# Reshaping a nanobody against acylphosphatase

Our target is an acylphosphatase from Actinomycetes, with this sequence: MTGEATSRAERLRAVVHGRVQGVGFRWSVGRELSRLGLRGSAENLADGTVVVTATGPRAGVDGLVAWLCGDATPGEVVRVDVDRGPEAGGPSSGGS

Here is the starting nanobody, numbered sequentially along its chain: EVQLVESGGGLVQAGGSLRLSCAASGFTFRIVLMGWYRQAPGKQRVVVASISLDGTTYYPDSVKGRFTISRDNAKNTVYLQMNSLKPEDTAVYYCAKMGQGGNTYRPHWGQGTQVTVSS

Backbone model:
């Protein structure tokens, strides 16, 4: 396995279920993305969920998933549906 | 039914070590992302370690280099080795089942075990 700590870029799309809109959740995601060295965003969806997209090092993506599952988020997270994997194709343009 | 039972907590002097254990049952342990979280009085429960089914680990900077998570799939047990403990590590430590087969994460928590680090 090539589990070396080189920053292979990963992508994440997470749909966060619970009481997550109107509680400062998107702002908090933005702060946590920055702390983890990830690029990304959070958007409210019409069904009451928040979709979080992120790219960056695998360790940062792992940290984001763990943060979403803990109690440090505003509101109440009930479930997180995650689609993640290697970032396809594009150059890794710098910038956090 | 999912059961997570933490043990190994206690009182330890600063600079000391503890090893926490979490016995898991009621699910297929070897395919599940597991974690350790902690909650200090009046604070939120925050991650201190996670370990995926392929053995990949994550640690926040506050514990990196001091804490080591591991799993024993034959015993359905996850461990947290905590070295160089500081008073700031005082908290209730919770084992977490974070995933269930597929891409859905719905955390389940144990009862917690108290760790107290005296100066």
């Amino acid at each position: 396995m090539t589990g070396e700590a080189t920053s292979r870029a990963e992508r994440l799309r997470a749909v966060v279920h619970g009481r997550v809109q109107g509680v400062g959740f998107r702002w908090s995601v933005g702060r946590e993305l920055s702390r983890l060295g990830l690029r990304g965003s959070a958007e409210n969806l019409a069904d009451g969920t928040v979709v979080v997209t992120a790219t960056g090092p695998r360790a940062g993506v792992d940290g984001l998933v763990a943060w979403l599952c803990g109690d440090a988020t505003p509101g109440e997270v009930v479930r997180v549906d995650v689609d993640r994997g290697p970032e396809a194709g594009g150059p890794s343009s710098g910038g956090s | 039914e999912v059961q997570l039972v933490e043990s190994g907590g206690g009182l330890v002097q600063a600079g000391g070590s503890l090893r926490l254990s979490c016995a898991a049952s009621g699910f297929t342990f070897r395919i599940v992302l597991m974690g350790w979280y902690r909650q200090a009085p009046g604070k939120q429960r925050v991650v201190v370690a996670s370990i995926s089914l392929d053995g990949t680990t994550y640690y926040p900077d506050s514990v990196k280099g001091r804490f080591t998570i591991s799993r024993d799939n034959a015993k359905n047990t996850v461990y947290l080795q905590m070295n160089s403990l500081k008073p700031e590590d005082t908290a209730v430590y919770y084992c977490a089942k974070m995933g269930q087969g597929g891409n859905t994460y719905r955390p389940h928590w144990g009862q917690g075990t108290q760790v107290t680090v005296s100066s």

Every structure and every change in binding that follows is a computer prediction, and none has been measured at the bench.

## 1. Tyrosine 58 to asparagine

We begin in the binder's CDR2, swapping tyrosine 58 to asparagine. The tyrosine lies against Asp62 and Gly63 on a target helix.

For binding to the target, the swap is predicted to be detrimental, so the start remains our working design. The mutant has no reliable placement, which leaves us no new contacts to read. A glycine leaves a flat patch on a helix, and a broad ring probably covers it better than a short amide.

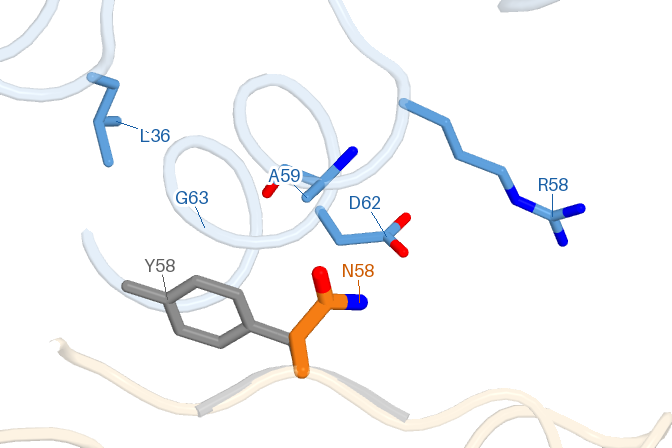
Tyrosine 58 to asparagine, laid onto the earlier pose, with the old side chain gray, the new one orange, and target Leu36, Arg58, Ala59, Asp62 and Gly63 blue. Only one of the repeated predictions is pictured each time, with dashes for its possible hydrogen bonds; the text counts only contacts that most of the models share.

## 2. Leucine 53 to serine, threonine 104 to valine

Now take two swaps together, leucine 53 to serine in CDR2 and threonine 104 to valine in CDR3. Leu53 makes no lasting contact, while Thr104 rests on target Arg79 and hydrogen-bonds to Asp81 on the same strand.

What follows for binding is a predicted enhancement, and both swaps enter the working design. Ser53 still has no steady partner. Val104 keeps the Arg79 contact and loses the hydrogen bond. Valine favours extended backbone, so it may suit a stretch that pairs with a target strand, but we cannot credit either swap alone.

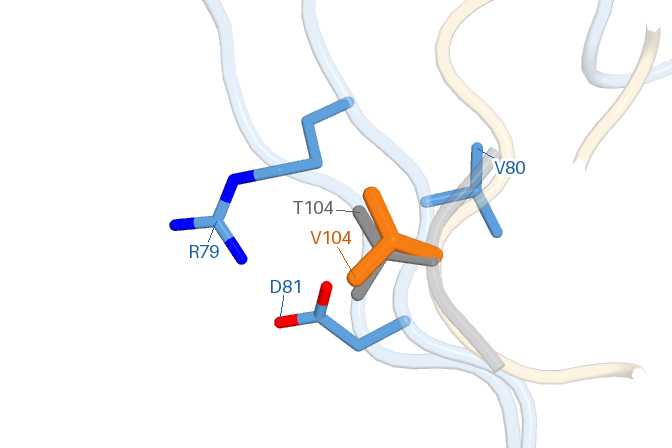
Threonine 104 to valine, beside target Arg79, Val80 and Asp81.

## 3. Tyrosine 58 to phenylalanine

In the working design, the binder's Tyr58 touches target Leu36, Asp62 and Gly63. Swapping tyrosine 58 to phenylalanine removes just its hydroxyl.

In this mutant, interaction with the target is expected to be essentially unaffected, and we keep tyrosine. Phe58 loses touch with Asp62 but still covers Leu36 and Gly63, which suggests that the ring does most of the work.

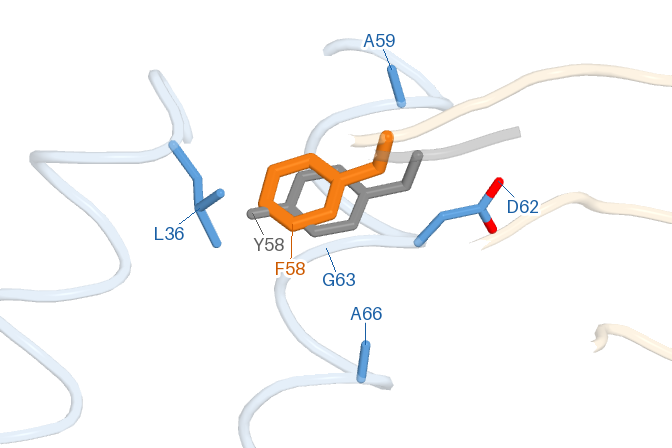
Tyrosine 58 to phenylalanine, near target Leu36, Asp62 and Gly63.

## 4. Serine 50 to glycine, aspartate 54 to leucine

Staying in CDR2, we swap serine 50 to glycine and aspartate 54 to leucine. Ser50 only grazes target Asp62, whereas Asp54 forms a salt bridge with target Arg58.

For predicted binding, the pair is severely detrimental, and we set it aside. No trustworthy pose emerges. Leucine cannot form the salt bridge, and glycine may loosen the binder's backbone, so either or both could be responsible.

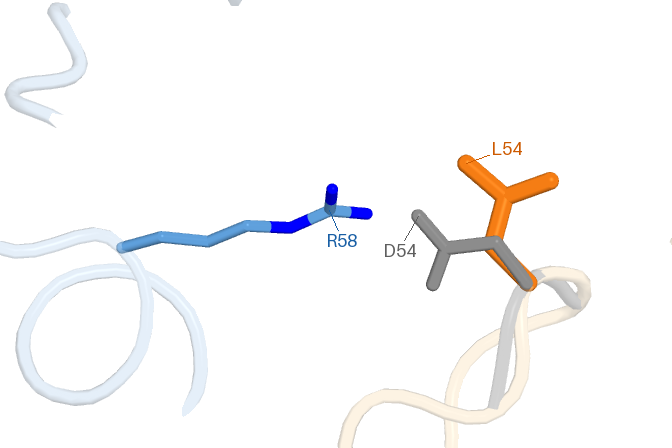
Aspartate 54 to leucine, laid onto the earlier pose beside target Arg58.

## 5. Tyrosine 58 to glutamine

Next, the binder is changed by swapping tyrosine 58 to glutamine. A flexible amide replaces the ring lying on target Leu36, Asp62 and Gly63.

What follows is a large impairment of computed binding, so tyrosine stays. We cannot place this mutant with confidence. Compare it with phenylalanine, though, and it seems that reach and hydrogen bonding are poor substitutes for an aromatic face.

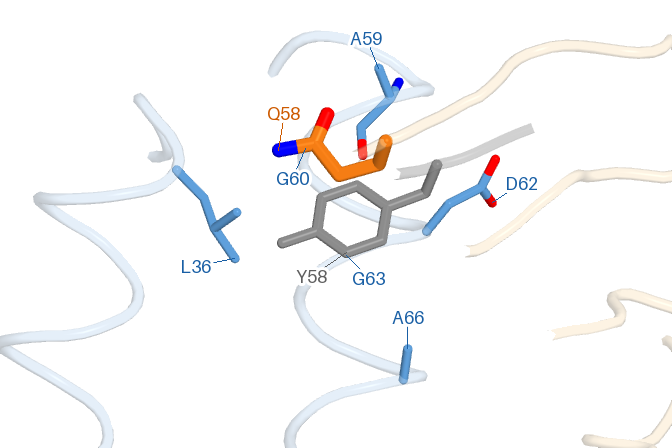
Tyrosine 58 to glutamine, with target Leu36, Asp62 and Gly63 among the residues drawn.

## 6. Serine 50 to tryptophan

What happens if we swap serine 50 to tryptophan? This small binder residue, which just brushes target Asp62, gives way to the largest side chain available.

Here, interaction with the target is predicted to be strongly disfavoured, and we keep serine. The modelled arrangement is too uncertain to interpret. A plausible reading is that the indole has no room between the binder and the target helix.

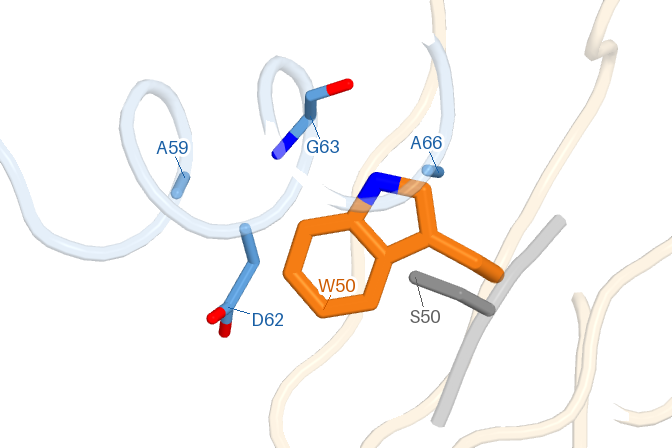
Serine 50 to tryptophan, near target Ala59, Asp62, Gly63 and Ala66.

## 7. Tyrosine 105 to tryptophan, arginine 106 to tyrosine

Over in CDR3, we swap tyrosine 105 to tryptophan and arginine 106 to tyrosine. Tyr105 nestles among target Val65, Cys69, Val80 and Val82, and its backbone hydrogen-bonds to that of Val80. Arg106 leans on target Arg79, bringing like charges close.

For binding, the combination is modelled as detrimental, and neither swap is kept. Trp105 holds the backbone bond but no longer nestles against Cys69 or Val80, and Tyr106 only skims target Val78. Farther away, binder Arg45 loses its salt bridge to target Asp71. The larger ring may fit this hydrophobic patch less well, although the swaps are not separated.

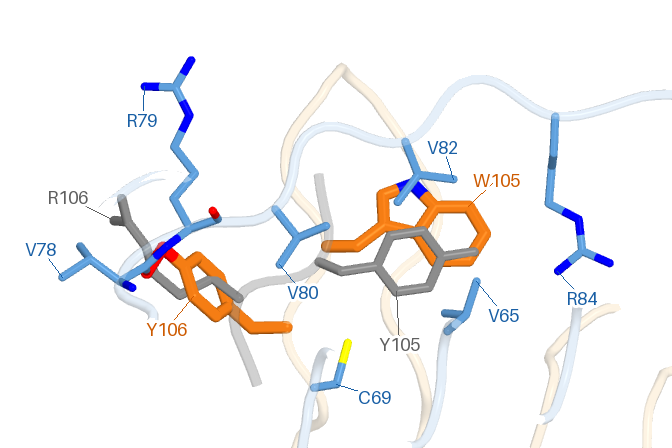
Tyrosine 105 to tryptophan and arginine 106 to tyrosine, near target Val65, Cys69, Val78, Arg79, Val80 and Val82.

## 8. Tyrosine 58 to asparagine, valine 104 to isoleucine

This mutant pairs tyrosine 58 to asparagine with valine 104 to isoleucine. The tyrosine covers target Leu36, Asp62 and Gly63, and the valine meets target Arg79.

The predicted consequence is a severe impairment of binding, so the working design stands. There is no dependable pose to inspect. Losing the ring is the likelier cause, given our first mutant, and we learn little about isoleucine.

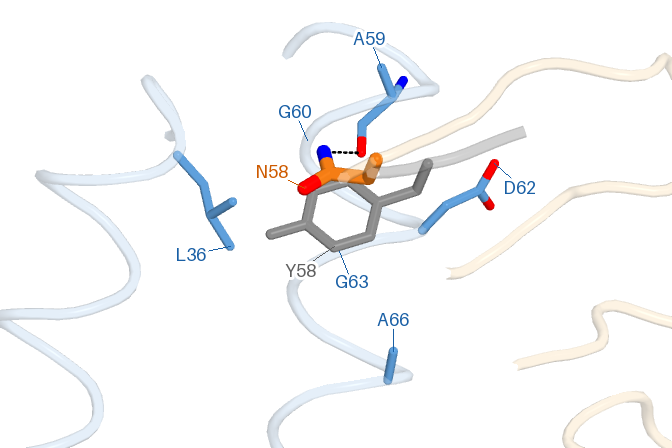
Tyrosine 58 to asparagine, near target Leu36, Ala59, Asp62 and Gly63.

## 9. Threonine 56 to serine, arginine 106 to glutamate

Now we swap threonine 56 to serine in CDR2 and arginine 106 to glutamate in CDR3. Each old residue rests against a target arginine, Thr56 on Arg58 and Arg106 on Arg79.

With these swaps, computed interaction is about unchanged, and neither is carried forward. Ser56 stays against Arg58 and hydrogen-bonds to both it and target Asp62, while binder Tyr37 loses its packing against target Ala66. You might expect the charge reversal to help, yet Glu106 touches Arg79 without forming a salt bridge. The swaps may each matter little, or they may cancel.

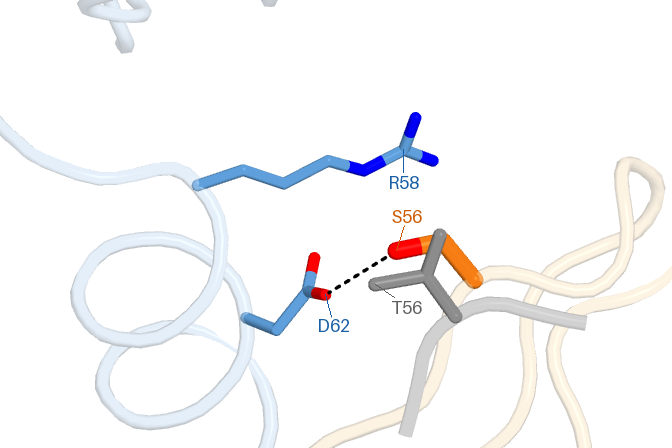
Threonine 56 to serine, beside target Arg58 and Asp62.

## 10. Tyrosine 58 to asparagine

We return to tyrosine 58 to asparagine alone, now in a binder carrying Ser53 and Val104. The ring being replaced sits over target Leu36, Asp62 and Gly63.

For binding to the target, this is predicted to be highly detrimental, and we drop it. Again the placement is unreliable. This swap is enough for a large loss, so we need not invoke isoleucine to explain mutant 8.

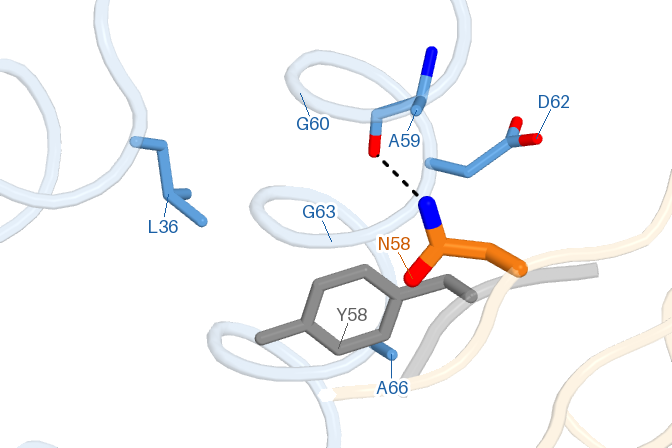
Tyrosine 58 to asparagine, shown with target Leu36, Asp62, Gly63 and Ala66.

## 11. Tyrosine 58 to asparagine, arginine 106 to glutamate

Here the binder takes tyrosine 58 to asparagine together with arginine 106 to glutamate. These alter its contact with target Leu36, Asp62 and Gly63, and its like-charge contact with target Arg79.

What follows is a large predicted impairment, and we keep neither. This time we can read the contacts. Asn58 hydrogen-bonds to the backbone of target Ala59 and touches Gly63, but misses Leu36 and Asp62, while Glu106 has no stable partner. A new hydrogen bond apparently cannot repay the lost packing.

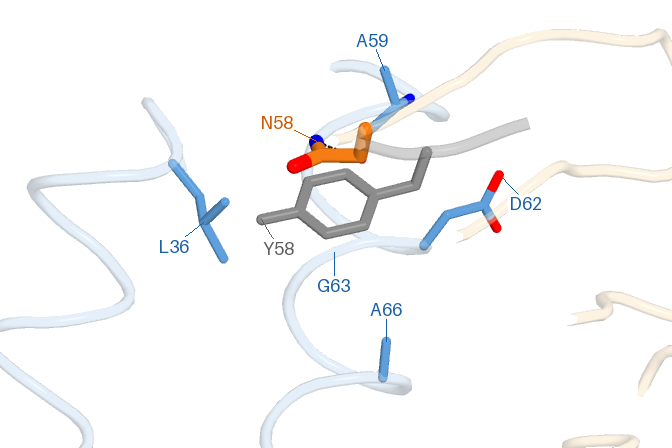
Tyrosine 58 to asparagine, beside target Leu36, Ala59, Asp62, Gly63 and Ala66.

## 12. Methionine 98 to isoleucine

Near the base of CDR3, we swap methionine 98 to isoleucine. The methionine lies against Ala66 and Cys69 of the target helix.

In this mutant, interaction is expected to be favoured, and Ile98 joins the working design. It touches the same target residues, while binder Asp54 and Thr56 gain packing against target Arg58 and Ala59, respectively. Isoleucine is branched and less flexible than methionine, so it may seat the binder more firmly along the helix.

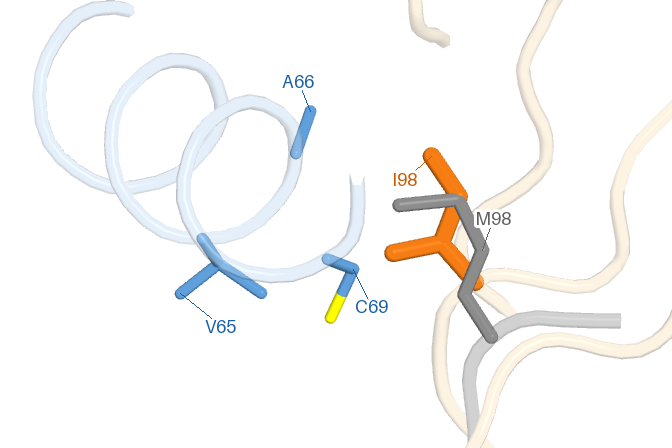
Methionine 98 to isoleucine, beside target Val65, Ala66 and Cys69.

## 13. Valine 32 to alanine

Let's move to CDR1 and swap valine 32 to alanine. We are trimming a binder side chain that has no persistent contact with the target.

For predicted binding, the swap is strongly beneficial, and we carry it forward. Ala32 makes no steady contact either, so the contacts do not explain the gain. Perhaps the smaller residue lets the binder's loops settle into a more suitable shape.

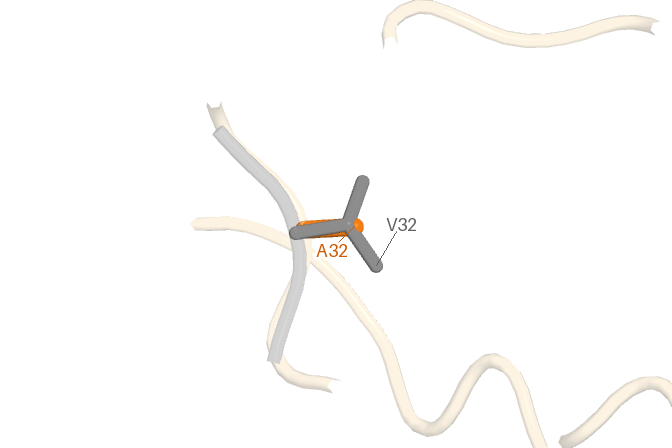
Valine 32 to alanine, with no target residue close enough to be drawn.

## 14. Glycine 101 to asparagine

Back in CDR3, the binder is changed by swapping glycine 101 to asparagine. The glycine makes only glancing contact with target Val82 and Arg84.

The modelled result is an impairment of binding, so glycine stays. Asn101 holds no regular contact with the target. Glycine permits backbone angles that are costly for most residues, and the loop may rely on that freedom to turn.

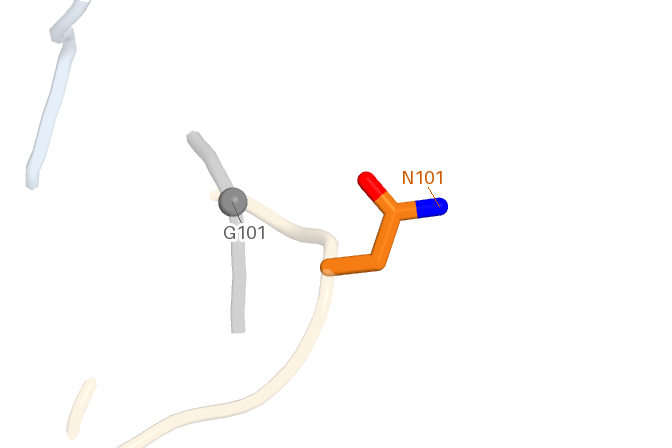
Glycine 101 to asparagine, with no target residue near enough to appear.

## 15. Threonine 56 to serine, glycine 101 to arginine

Now consider threonine 56 to serine with glycine 101 to arginine. The binder's Thr56 rests on target Arg58 and Ala59, and its Gly101 lightly brushes target Val82 and Arg84.

Under these swaps, interaction is predicted to be heavily disfavoured, and both are discarded. Neither new residue keeps a steady hold on the target. Serine appeared in mutant 9 without a net loss, so suspicion falls on arginine, which could strain the loop or repel Arg84. Still, this mutant cannot isolate it.

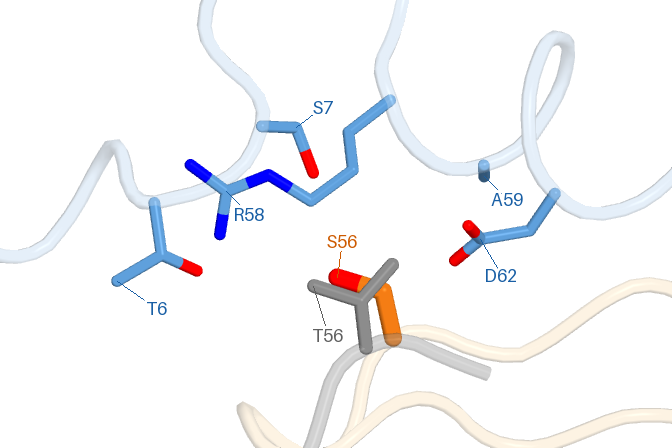
Threonine 56 to serine, with target Arg58, Ala59 and Asp62 among the residues shown.

## 16. Arginine 106 to methionine

Swapping arginine 106 to methionine keeps a long side chain on the binder. It removes the positive charge that sits against target Arg79.

For binding, the swap is computed to be roughly neutral, and arginine remains. Met106 lies against Arg79 too. The like charges apparently cost little, perhaps because water screens them.

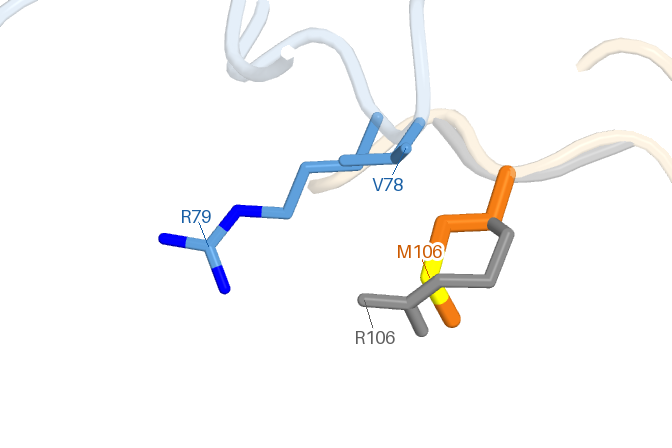
Arginine 106 to methionine, beside target Val78 and Arg79.

## 17. Tyrosine 58 to asparagine

With Ala32 and Ile98 now in the binder, we again swap tyrosine 58 to asparagine. Here the tyrosine covers target Leu36 and Gly63.

What follows for predicted binding is a large impairment, and tyrosine stays. Asn58 touches Gly63 and bonds to the backbone of target Ala59, but loses Leu36, and binder Thr56 slips off target Arg58. The gains elsewhere do not seem to make the ring dispensable.

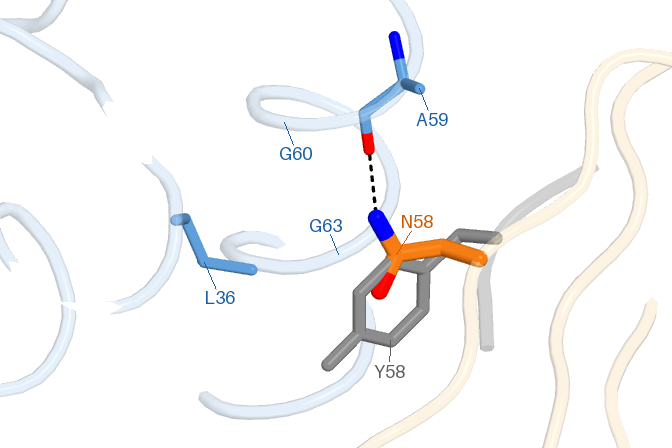
Tyrosine 58 to asparagine, near target Leu36, Ala59, Gly60 and Gly63.

## What this target wants from a binder

Our best design is mutant 13, which is predicted to bind far better than the start. It carries valine 32 to alanine, leucine 53 to serine, methionine 98 to isoleucine and threonine 104 to valine.

Here is its sequence: EVQLVESGGGLVQAGGSLRLSCAASGFTFRIALMGWYRQAPGKQRVVVASISSDGTTYYPDSVKGRFTISRDNAKNTVYLQMNSLKPEDTAVYYCAKIGQGGNVYRPHWGQGTQVTVSS

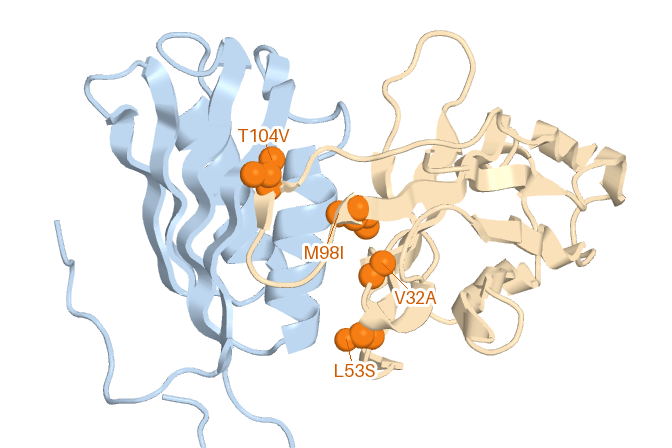
The whole final complex, with the target pale blue, the binder pale orange, and side chains that differ from the start as orange spheres.

So what do the predictions favour? Along the target helix, they favour an aromatic ring at binder position 58, either tyrosine or phenylalanine, covering target Gly63 and nearby Leu36. They prefer isoleucine to methionine at binder position 98, against target Ala66 and Cys69. The best design also keeps a small serine at 50 and pairs its Asp54 with target Arg58.

Along the target strand, the binder's Asn103 and Tyr105 make backbone hydrogen bonds, and the tyrosine ring fills a hydrophobic patch. Val104 sits between them, favoured in combination with Ser53. In the framework, Tyr37 and Val47 meet target Ala66, while Gln44 and Arg45 hold target Asp71, though no mutant tests these positions.

Away from the main contacts, the predictions favour alanine at binder position 32 and glycine at 101, and they seem fairly indifferent to charge at 106. They argue against amides at 58, tryptophan at 50, and the paired swaps tried at 50 and 54 or at 105 and 106.